Substitutions in a minibinder against a GntR C-terminal domain-containing protein

Target, a GntR C-terminal domain-containing protein from Pseudomonadota: MELTKRFSDRELEQIVEEATIYMCACPGQVAAQLRSLRELFRYQLQCEVEPGNDLAVHRAIADATARAHVVMEACMEEVLAIEGWDRKTLQMPEGLRRKRSDLLAAED

Starting binder: SEEKRRIRKEIRMKIEIVKEILEVLRKISHKVEDEIEEAEGDSERRRELNNLLSFVLMTEFAYTRILFALIHEHNKVDEELAEEAAAAQ

The two are predicted to dock like this:
């Protein structure tokens, strides 16, 4: 059992990094949740290979997690498109990057 | 208001601290991943490393969620301050 990944693990890290640098909460939140789903899936598969009595539970959770992951990857694509990020470079639009950078540089 | 500017500054400080924690956790998780690849053929060592990776990644993801919650809070206060400034002028 494997996860289908439309975003590589490195691509998700890039989205989190870009969102962190430029203070963009929504794409960062979705990317963070995708990373969490991948770890839940990996954890359930790890539990499945261990001796134990709860294989059915681990398979059920892994299967549900994979379905949720498909939905959330579609959400990630949609959020990036709505906010105008370049799908190939995973960078937000230059104008928005400048505005977010100006906010971070402001001192109080 | 002065109170909102103080709150925004406090959130920025928390964001910077969480970013530093995440940089360390990311370095650890990447190193553990490398050690897993290097332990090919040693199933007991790989099992131990995978358990460690699970712990490190779960910790990393918890702080990542905190980070974006802080960013969300920051942006709300920042928008309120911008609205107050616009209303004043």
């Amino acid at each position: 059992m494997e996860l289908t990944k439309r975003f590589s693990d490195r691509e998700l890290e890039q989205i989190v990094e870009e969102a962190t640098i430029y203070m963009c909460a929504c794409p960062g939140q979705v990317a963070a949740q995708l990373r969490s789903l991948r770890e839940l899936f990996r954890y359930q598969l790890q539990c499945e290979v261990e001796p134990g009595n709860d294989l059915a539970v681990h398979r059920a959770i892994a299967d549900a997690t994979a379905r949720a992951h498909v939905v959330m990857e579609a959400c990630m694509e949609e959020v990036l498109a709505i906010e105008g990020w370049d799908r190939k470079t995973l960078q937000m639009p230059e104008g928005l990057r400048r505005k977010r950078s100006d906010l971070l540089a402001a001192e109080d | 208001s002065e109170e909102k500017r103080r709150i925004r500054k406090e959130i920025r400080m928390k964001i910077e601290i969480v970013k530093e924690i995440l940089e360390v956790l990311r370095k650890i998780s990447h190193k553990v991943e490398d050690e897993i690849e290097e332990a090919e053929g040693d199933s007991e060592r790989r099992r131990e490393l995978n358990n460690l990776l699970s712990f490190v990644l779960m910790t990393e993801f918890a702080y990542t969620r905190i980070l974006f919650a802080l960013i969300h809070e920051h942006n709300k206060v920042d928008e309120e301050l911008a609205e107050e400034a616009a209303a004043a002028q």

All structures and outcomes described here were computed rather than measured by experiment.

(1) With serine in place of the binder's Asp78, predicted binding stayed about the same. Asp78, on helix 2, had rested against target Leu103, whereas serine found no lasting partner, and binder Arg12 lost its hydrogen bond to the Leu103 backbone. These contacts apparently mattered little, and the starting design remained the incumbent.

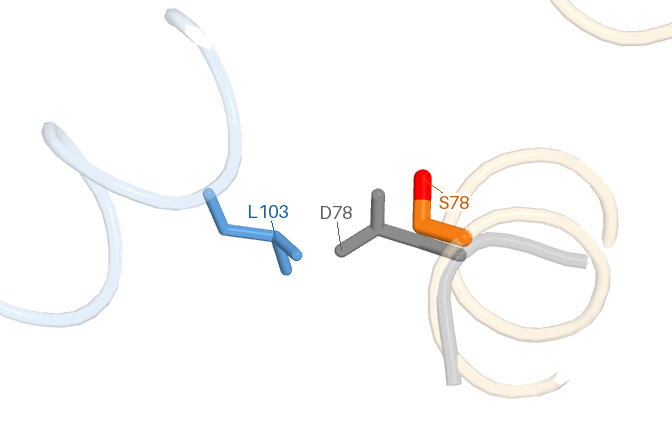
Serine (orange) in place of binder Asp78 (gray), with target Leu103 (blue). In every panel, a dashed line is a polar contact in that particular model; the text goes by what most predictions agree on, which may be fewer bonds.

(2) Following the substitution of lysine for Arg12 on helix 1, the complex showed essentially unchanged predicted binding. Arginine had hydrogen-bonded to the backbone of target Leu103 and Ala106, while lysine formed a salt bridge with target Glu107. One polar interaction seemed to compensate for the other, and the incumbent stayed.

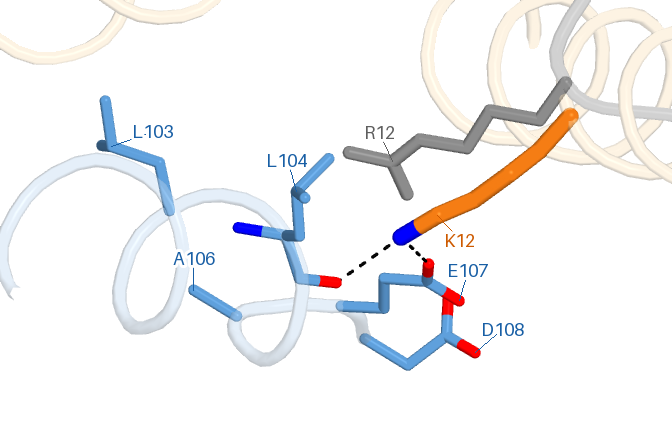
Lysine in place of Arg12, with target Leu103, Ala106 and Glu107.

(3) Swapped into the incumbent, leucine in place of Thr64 boosted predicted binding. On helix 2, threonine had only grazed target Ala32, but leucine packed against it, probably because a longer, nonpolar side chain could better cover alanine's small methyl group. Binder Arg12 also gained a salt bridge with target Glu107. This mutant became the incumbent.

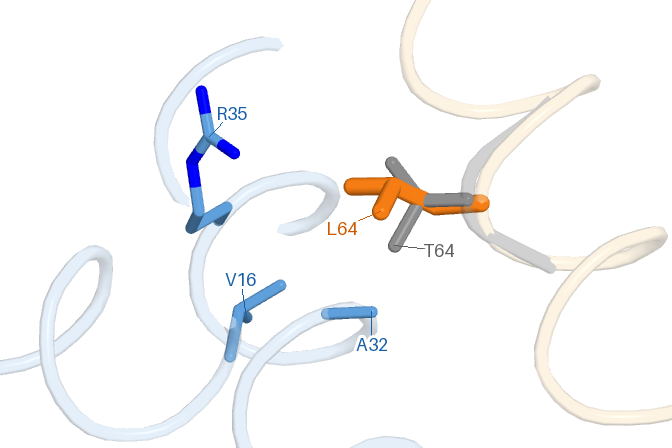
Leucine in place of Thr64, with target Val16, Ala32 and Arg35.

(4) With asparagine in place of Arg12 and tyrosine in place of Phe61, predicted binding fell sharply. Arg12 had engaged target Leu104 and Glu107, and Phe61 on helix 2 had lain across target Arg35, Ser36 and Glu39. The mutant could not be placed reliably on the target, so no new contacts explained the loss. Both substitutions were dropped.

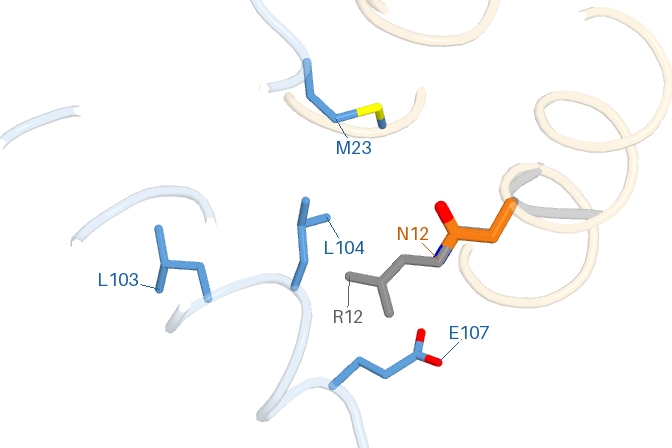
Asparagine in place of Arg12, overlaid on the earlier pose, with target Leu103, Leu104 and Glu107.

(5) Following the substitution of leucine for Lys19 on helix 1, the complex showed improved predicted binding. Leucine kept lysine's contact with target Thr20 and added one with target Arg100, although binder Ile15 loosened from target Met23. Removing a positive charge beside an arginine, while offering nonpolar surface to its long side chain, plausibly helped. Leu19 was carried forward.

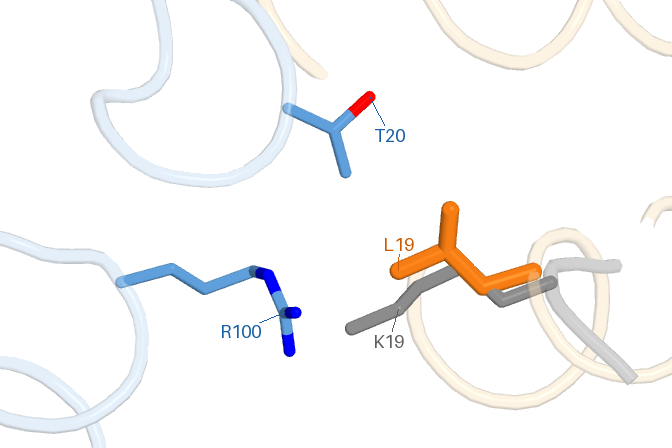
Leucine in place of Lys19, with target Thr20 and Arg100.

(6) Introduced together, asparagine in place of Arg12 and glycine in place of Leu19 severely impaired predicted binding. Arg12 had contacted target Leu103, Leu104 and Glu107, and Leu19 had covered target Thr20 and Arg100. No dependable binding arrangement emerged, and the incumbent stayed. Glycine removes side-chain packing and tends to loosen helices, but its effect could not be separated from asparagine's.

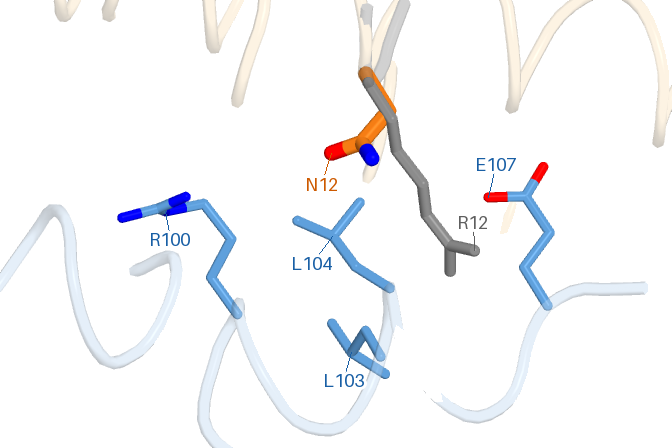
Asparagine in place of Arg12, overlaid on the earlier pose, with target Arg100, Leu103, Leu104 and Glu107.

(7) With aspartate in place of Asn51 on helix 2, predicted binding held roughly steady. Asparagine had only brushed target Gln46 in the incumbent, and aspartate made no persistent contact, so there was probably little to lose. The substitution was not kept.

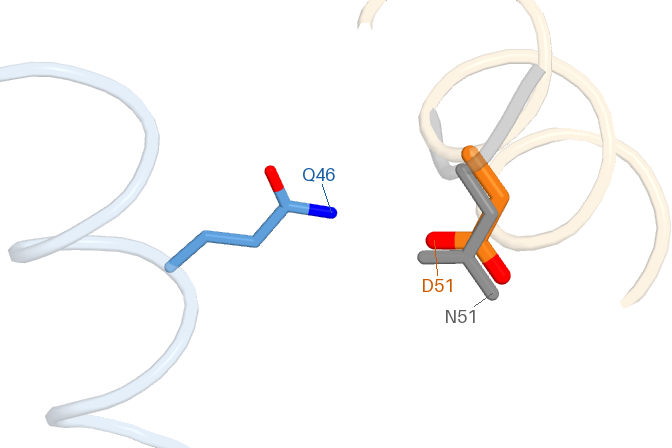
Aspartate in place of Asn51, with target Gln46.

(8) Following the substitution of arginine for His72 on helix 2, the complex showed much the same predicted binding. Histidine had skimmed target Ala25, and arginine reached Ala25 and Gln29 just as lightly. The extra length brought no firm interaction, and the incumbent stood.

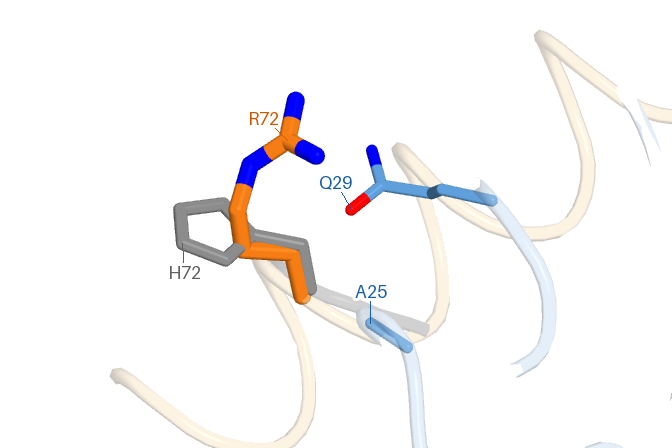
Arginine in place of His72, with target Ala25 and Gln29.

(9) Swapped into the incumbent, arginine in place of Ile15 and proline in place of Arg47 greatly weakened predicted binding. Ile15 had lightly touched target Met23 and Arg100, as Arg47 had target Glu50. The mutant's placement was uncertain, and it was discarded. Charge repulsion near target Arg100 or distortion of binder helix 2 by proline could have been responsible.

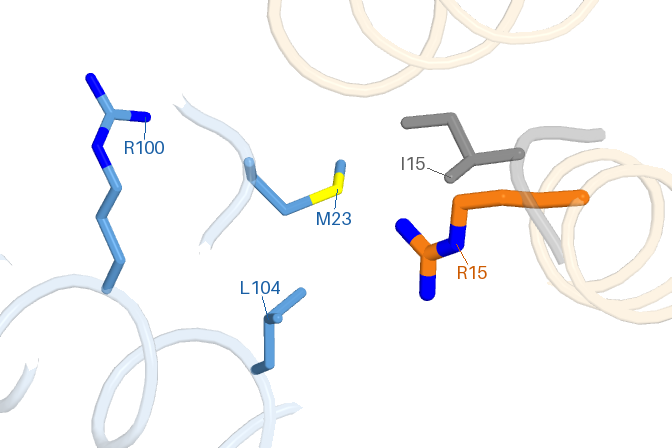
Arginine in place of Ile15, with target Met23, Arg100 and Leu104.

(10) With lysines in place of both Glu16 and Ser54, predicted binding dropped steeply. On helix 1, Lys16 still touched target Leu104 but lost glutamate's salt bridge to target Arg100. On helix 2, serine's hydrogen bonds to target Glu39 and Arg42 gave way to a faint contact with Glu39. Both substitutions put positive charge near a target arginine, a likely cost, and neither was kept.

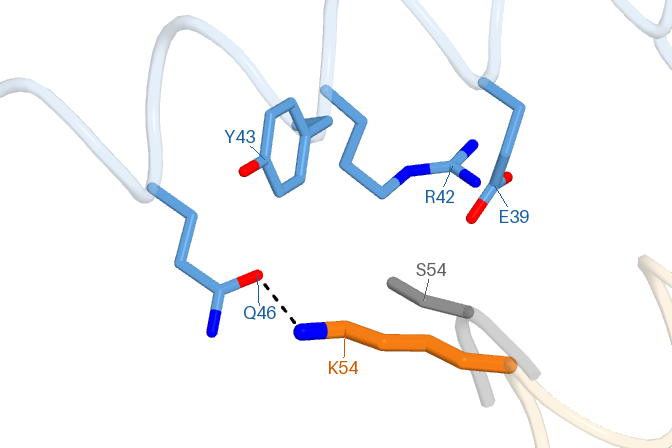
Lysine in place of Ser54, with target Glu39, Arg42, Tyr43 and Gln46.

(11) Following the substitution of valine for Asn75 on helix 2, the complex showed impaired predicted binding. Asparagine had hydrogen-bonded to the backbone of target Met23, whereas valine merely grazed target Met23 and Arg100. Valine's side chain cannot form that bond, which probably contributed, along with lost packing between binder helix 1 and target Leu104 and Glu107. Asn75 was retained.

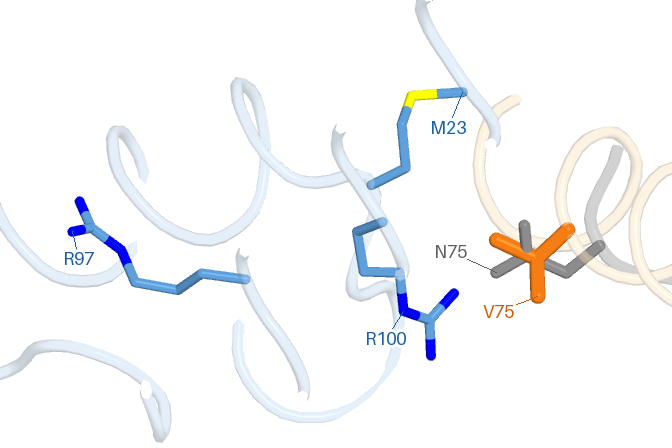
Valine in place of Asn75, with target Met23, Arg97 and Arg100.

(12) Introduced together, tyrosine in place of His30 and serine in place of Phe68 cut predicted binding severely. Tyr30 on helix 1 preserved a hydrogen bond to target Glu13. Phe68 on helix 2 had spanned target Val16, Ala19, Ala25, Gly28 and Gln29, but serine reached only Ala25 and Gln29, hydrogen-bonding to their backbone. Losing the ring seemed the likelier cause, though this pair could not establish it. The incumbent stayed.

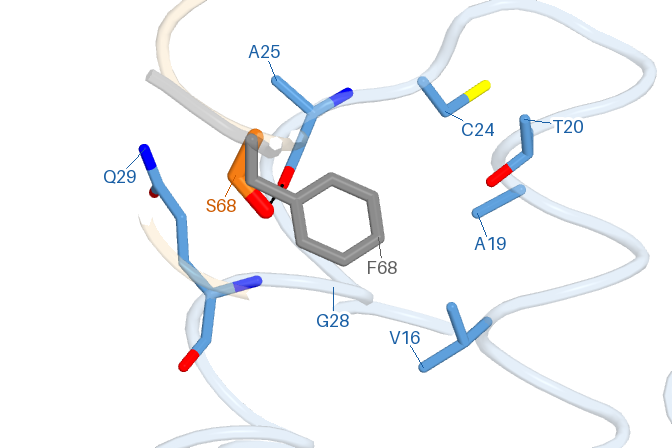
Serine in place of Phe68, with target Val16, Ala19, Ala25, Gly28 and Gln29.

(13) With valine alone in place of Phe68, predicted binding again fell sharply. Valine still met target Gly28 and Gln29 but lost target Val16, Ala19 and Ala25. Hydrophobicity alone was apparently insufficient: a patch lined largely with small residues seemed to need a large side chain to fill it. Phe68 was kept.

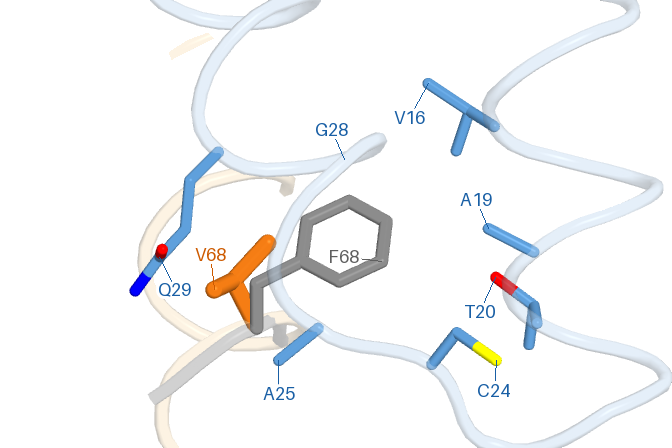
Valine in place of Phe68, with target Val16, Ala19, Ala25, Gly28 and Gln29.

(14) Following the substitution of tyrosine for Arg5 and histidine for Arg65, the complex showed improved predicted binding. Tyr5 on helix 1 gave up a marginal contact with target Glu107. On helix 2, where Arg65 had only brushed target Gln33, histidine settled against target Ala32 and Gln33 and hydrogen-bonded to Ser36. Binder Leu64 also reached target Val16. The compact, polar ring plausibly drove the gain, though it was not tested alone. Both substitutions entered the incumbent.

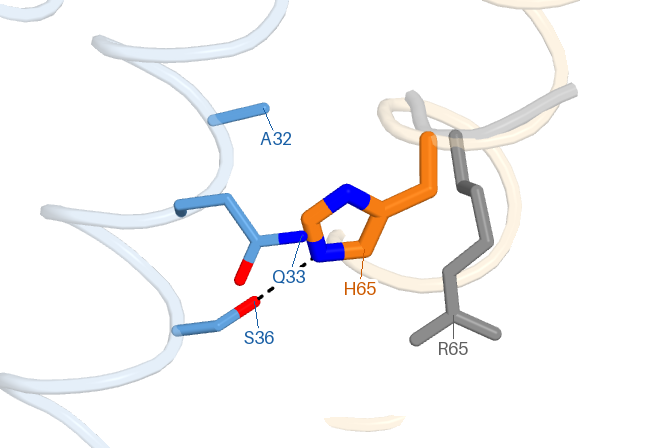
Histidine in place of Arg65, with target Ala32, Gln33 and Ser36.

(15) Swapped into this incumbent, tyrosine in place of Ile15 and phenylalanine in place of His65 strongly impaired predicted binding. Tyr15 met target Met23 and Arg100 more fully than isoleucine had, but Phe65 lost histidine's contacts with target Ala32, Gln33 and Ser36. A ring unable to hydrogen-bond may have suited that site poorly, although tyrosine's bulk could also have interfered. The mutant was set aside.

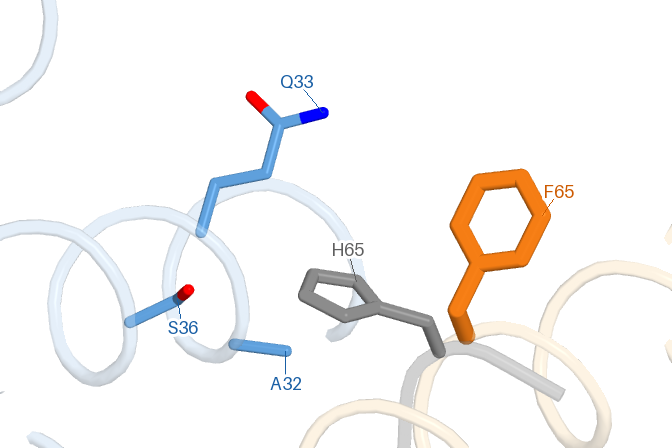
Phenylalanine in place of His65, with target Ala32, Gln33 and Ser36.

(16) With aspartate in place of Glu16 and glycine in place of Glu60, predicted binding dropped steeply. The glutamates had formed salt bridges with target Arg100 and Arg35, respectively, and the mutant yielded no trustworthy model of the complex. Aspartate may have been too short, while glycine removed a charge and may have destabilized helix 2. Both glutamates were retained.

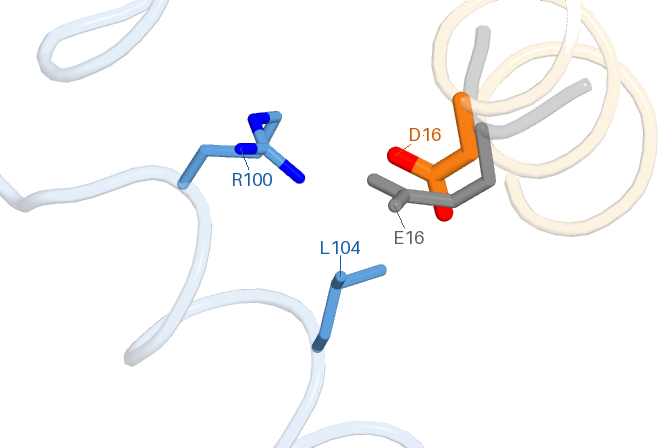
Aspartate in place of Glu16, overlaid on the earlier pose, with target Arg100 and Leu104.

(17) Following the substitution of asparagine for Phe68, the complex showed far weaker predicted binding. Of the ring's contacts with target Val16, Ala19, Gly28 and Gln29, only Gln29 survived, and binder Leu64 and His65 lost packing too. The smaller, polar amide presumably left this mostly nonpolar patch unfilled. The incumbent stood.

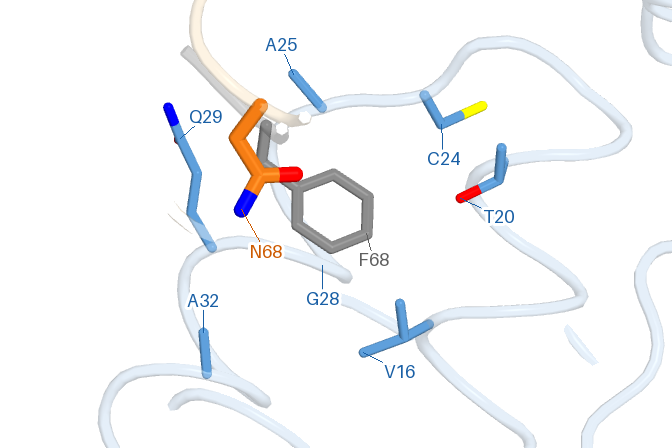
Asparagine in place of Phe68, with target Val16, Gly28, Gln29 and Ala32.

(18) Swapped into the incumbent, arginine in place of Tyr5 and leucine in place of Arg12 boosted predicted binding. The restored Arg5 only skimmed target Glu107. Leu12 lay against target Leu103 and Glu107, giving up arginine's hydrogen bond, salt bridge and contact with target Leu104. Binder Arg8 now bridged to Glu107, while binder Ile15 and Met58 gained packing against target Met23 and Tyr43, respectively. Leucine may have supplied nonpolar contact while Arg8 supplied the charge, though neither substitution was isolated. Both were kept.

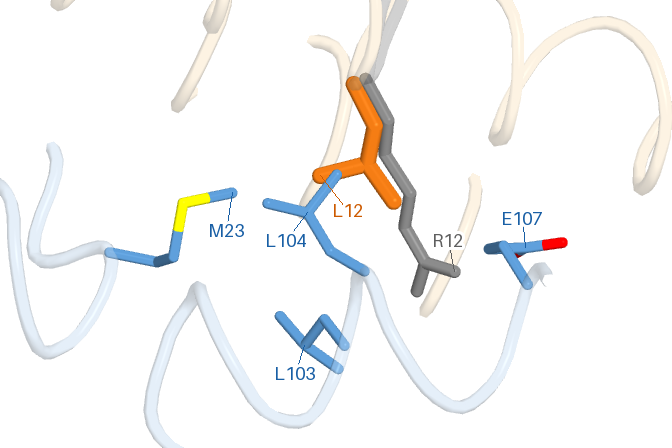
Leucine in place of Arg12, with target Met23, Leu103, Leu104 and Glu107.

This mutant was the best overall, with far better predicted binding than the start, from which it differed by Leu12, Leu19, Leu64 and His65.

Final binder: SEEKRRIRKEILMKIEIVLEILEVLRKISHKVEDEIEEAEGDSERRRELNNLLSFVLMTEFAYLHILFALIHEHNKVDEELAEEAAAAQ

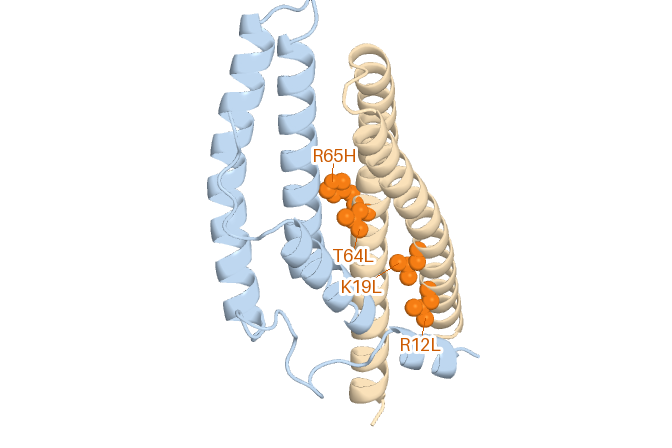
The final complex, with the target pale blue, the binder pale orange and side chains that differ from the start as orange spheres.

On binder helix 2, the predictions favored a large hydrophobic ring, Phe68, over target Val16, Ala19, Gly28 and Gln29, with Leu64 alongside covering target Val16 and Ala32. Around these, they favored compact hydrogen-bonding side chains: Ser54, His65 and Asn75, paired respectively with target Arg42, Ser36 and the Met23 backbone. On helix 1, the preferred design set Leu12 against target Leu103 and Leu19 against target Thr20 and Arg100, while Glu16 and Arg8 complemented the charges of target Arg100 and Glu107.

The predictions argued most directly against smaller side chains at binder position 68 and valine at 75. With less certainty, because the substitutions came in pairs, they also disfavored positive charge beside target Arg42 or Arg100, asparagine at 12, phenylalanine at 65, and glycine or proline within the binder's helices.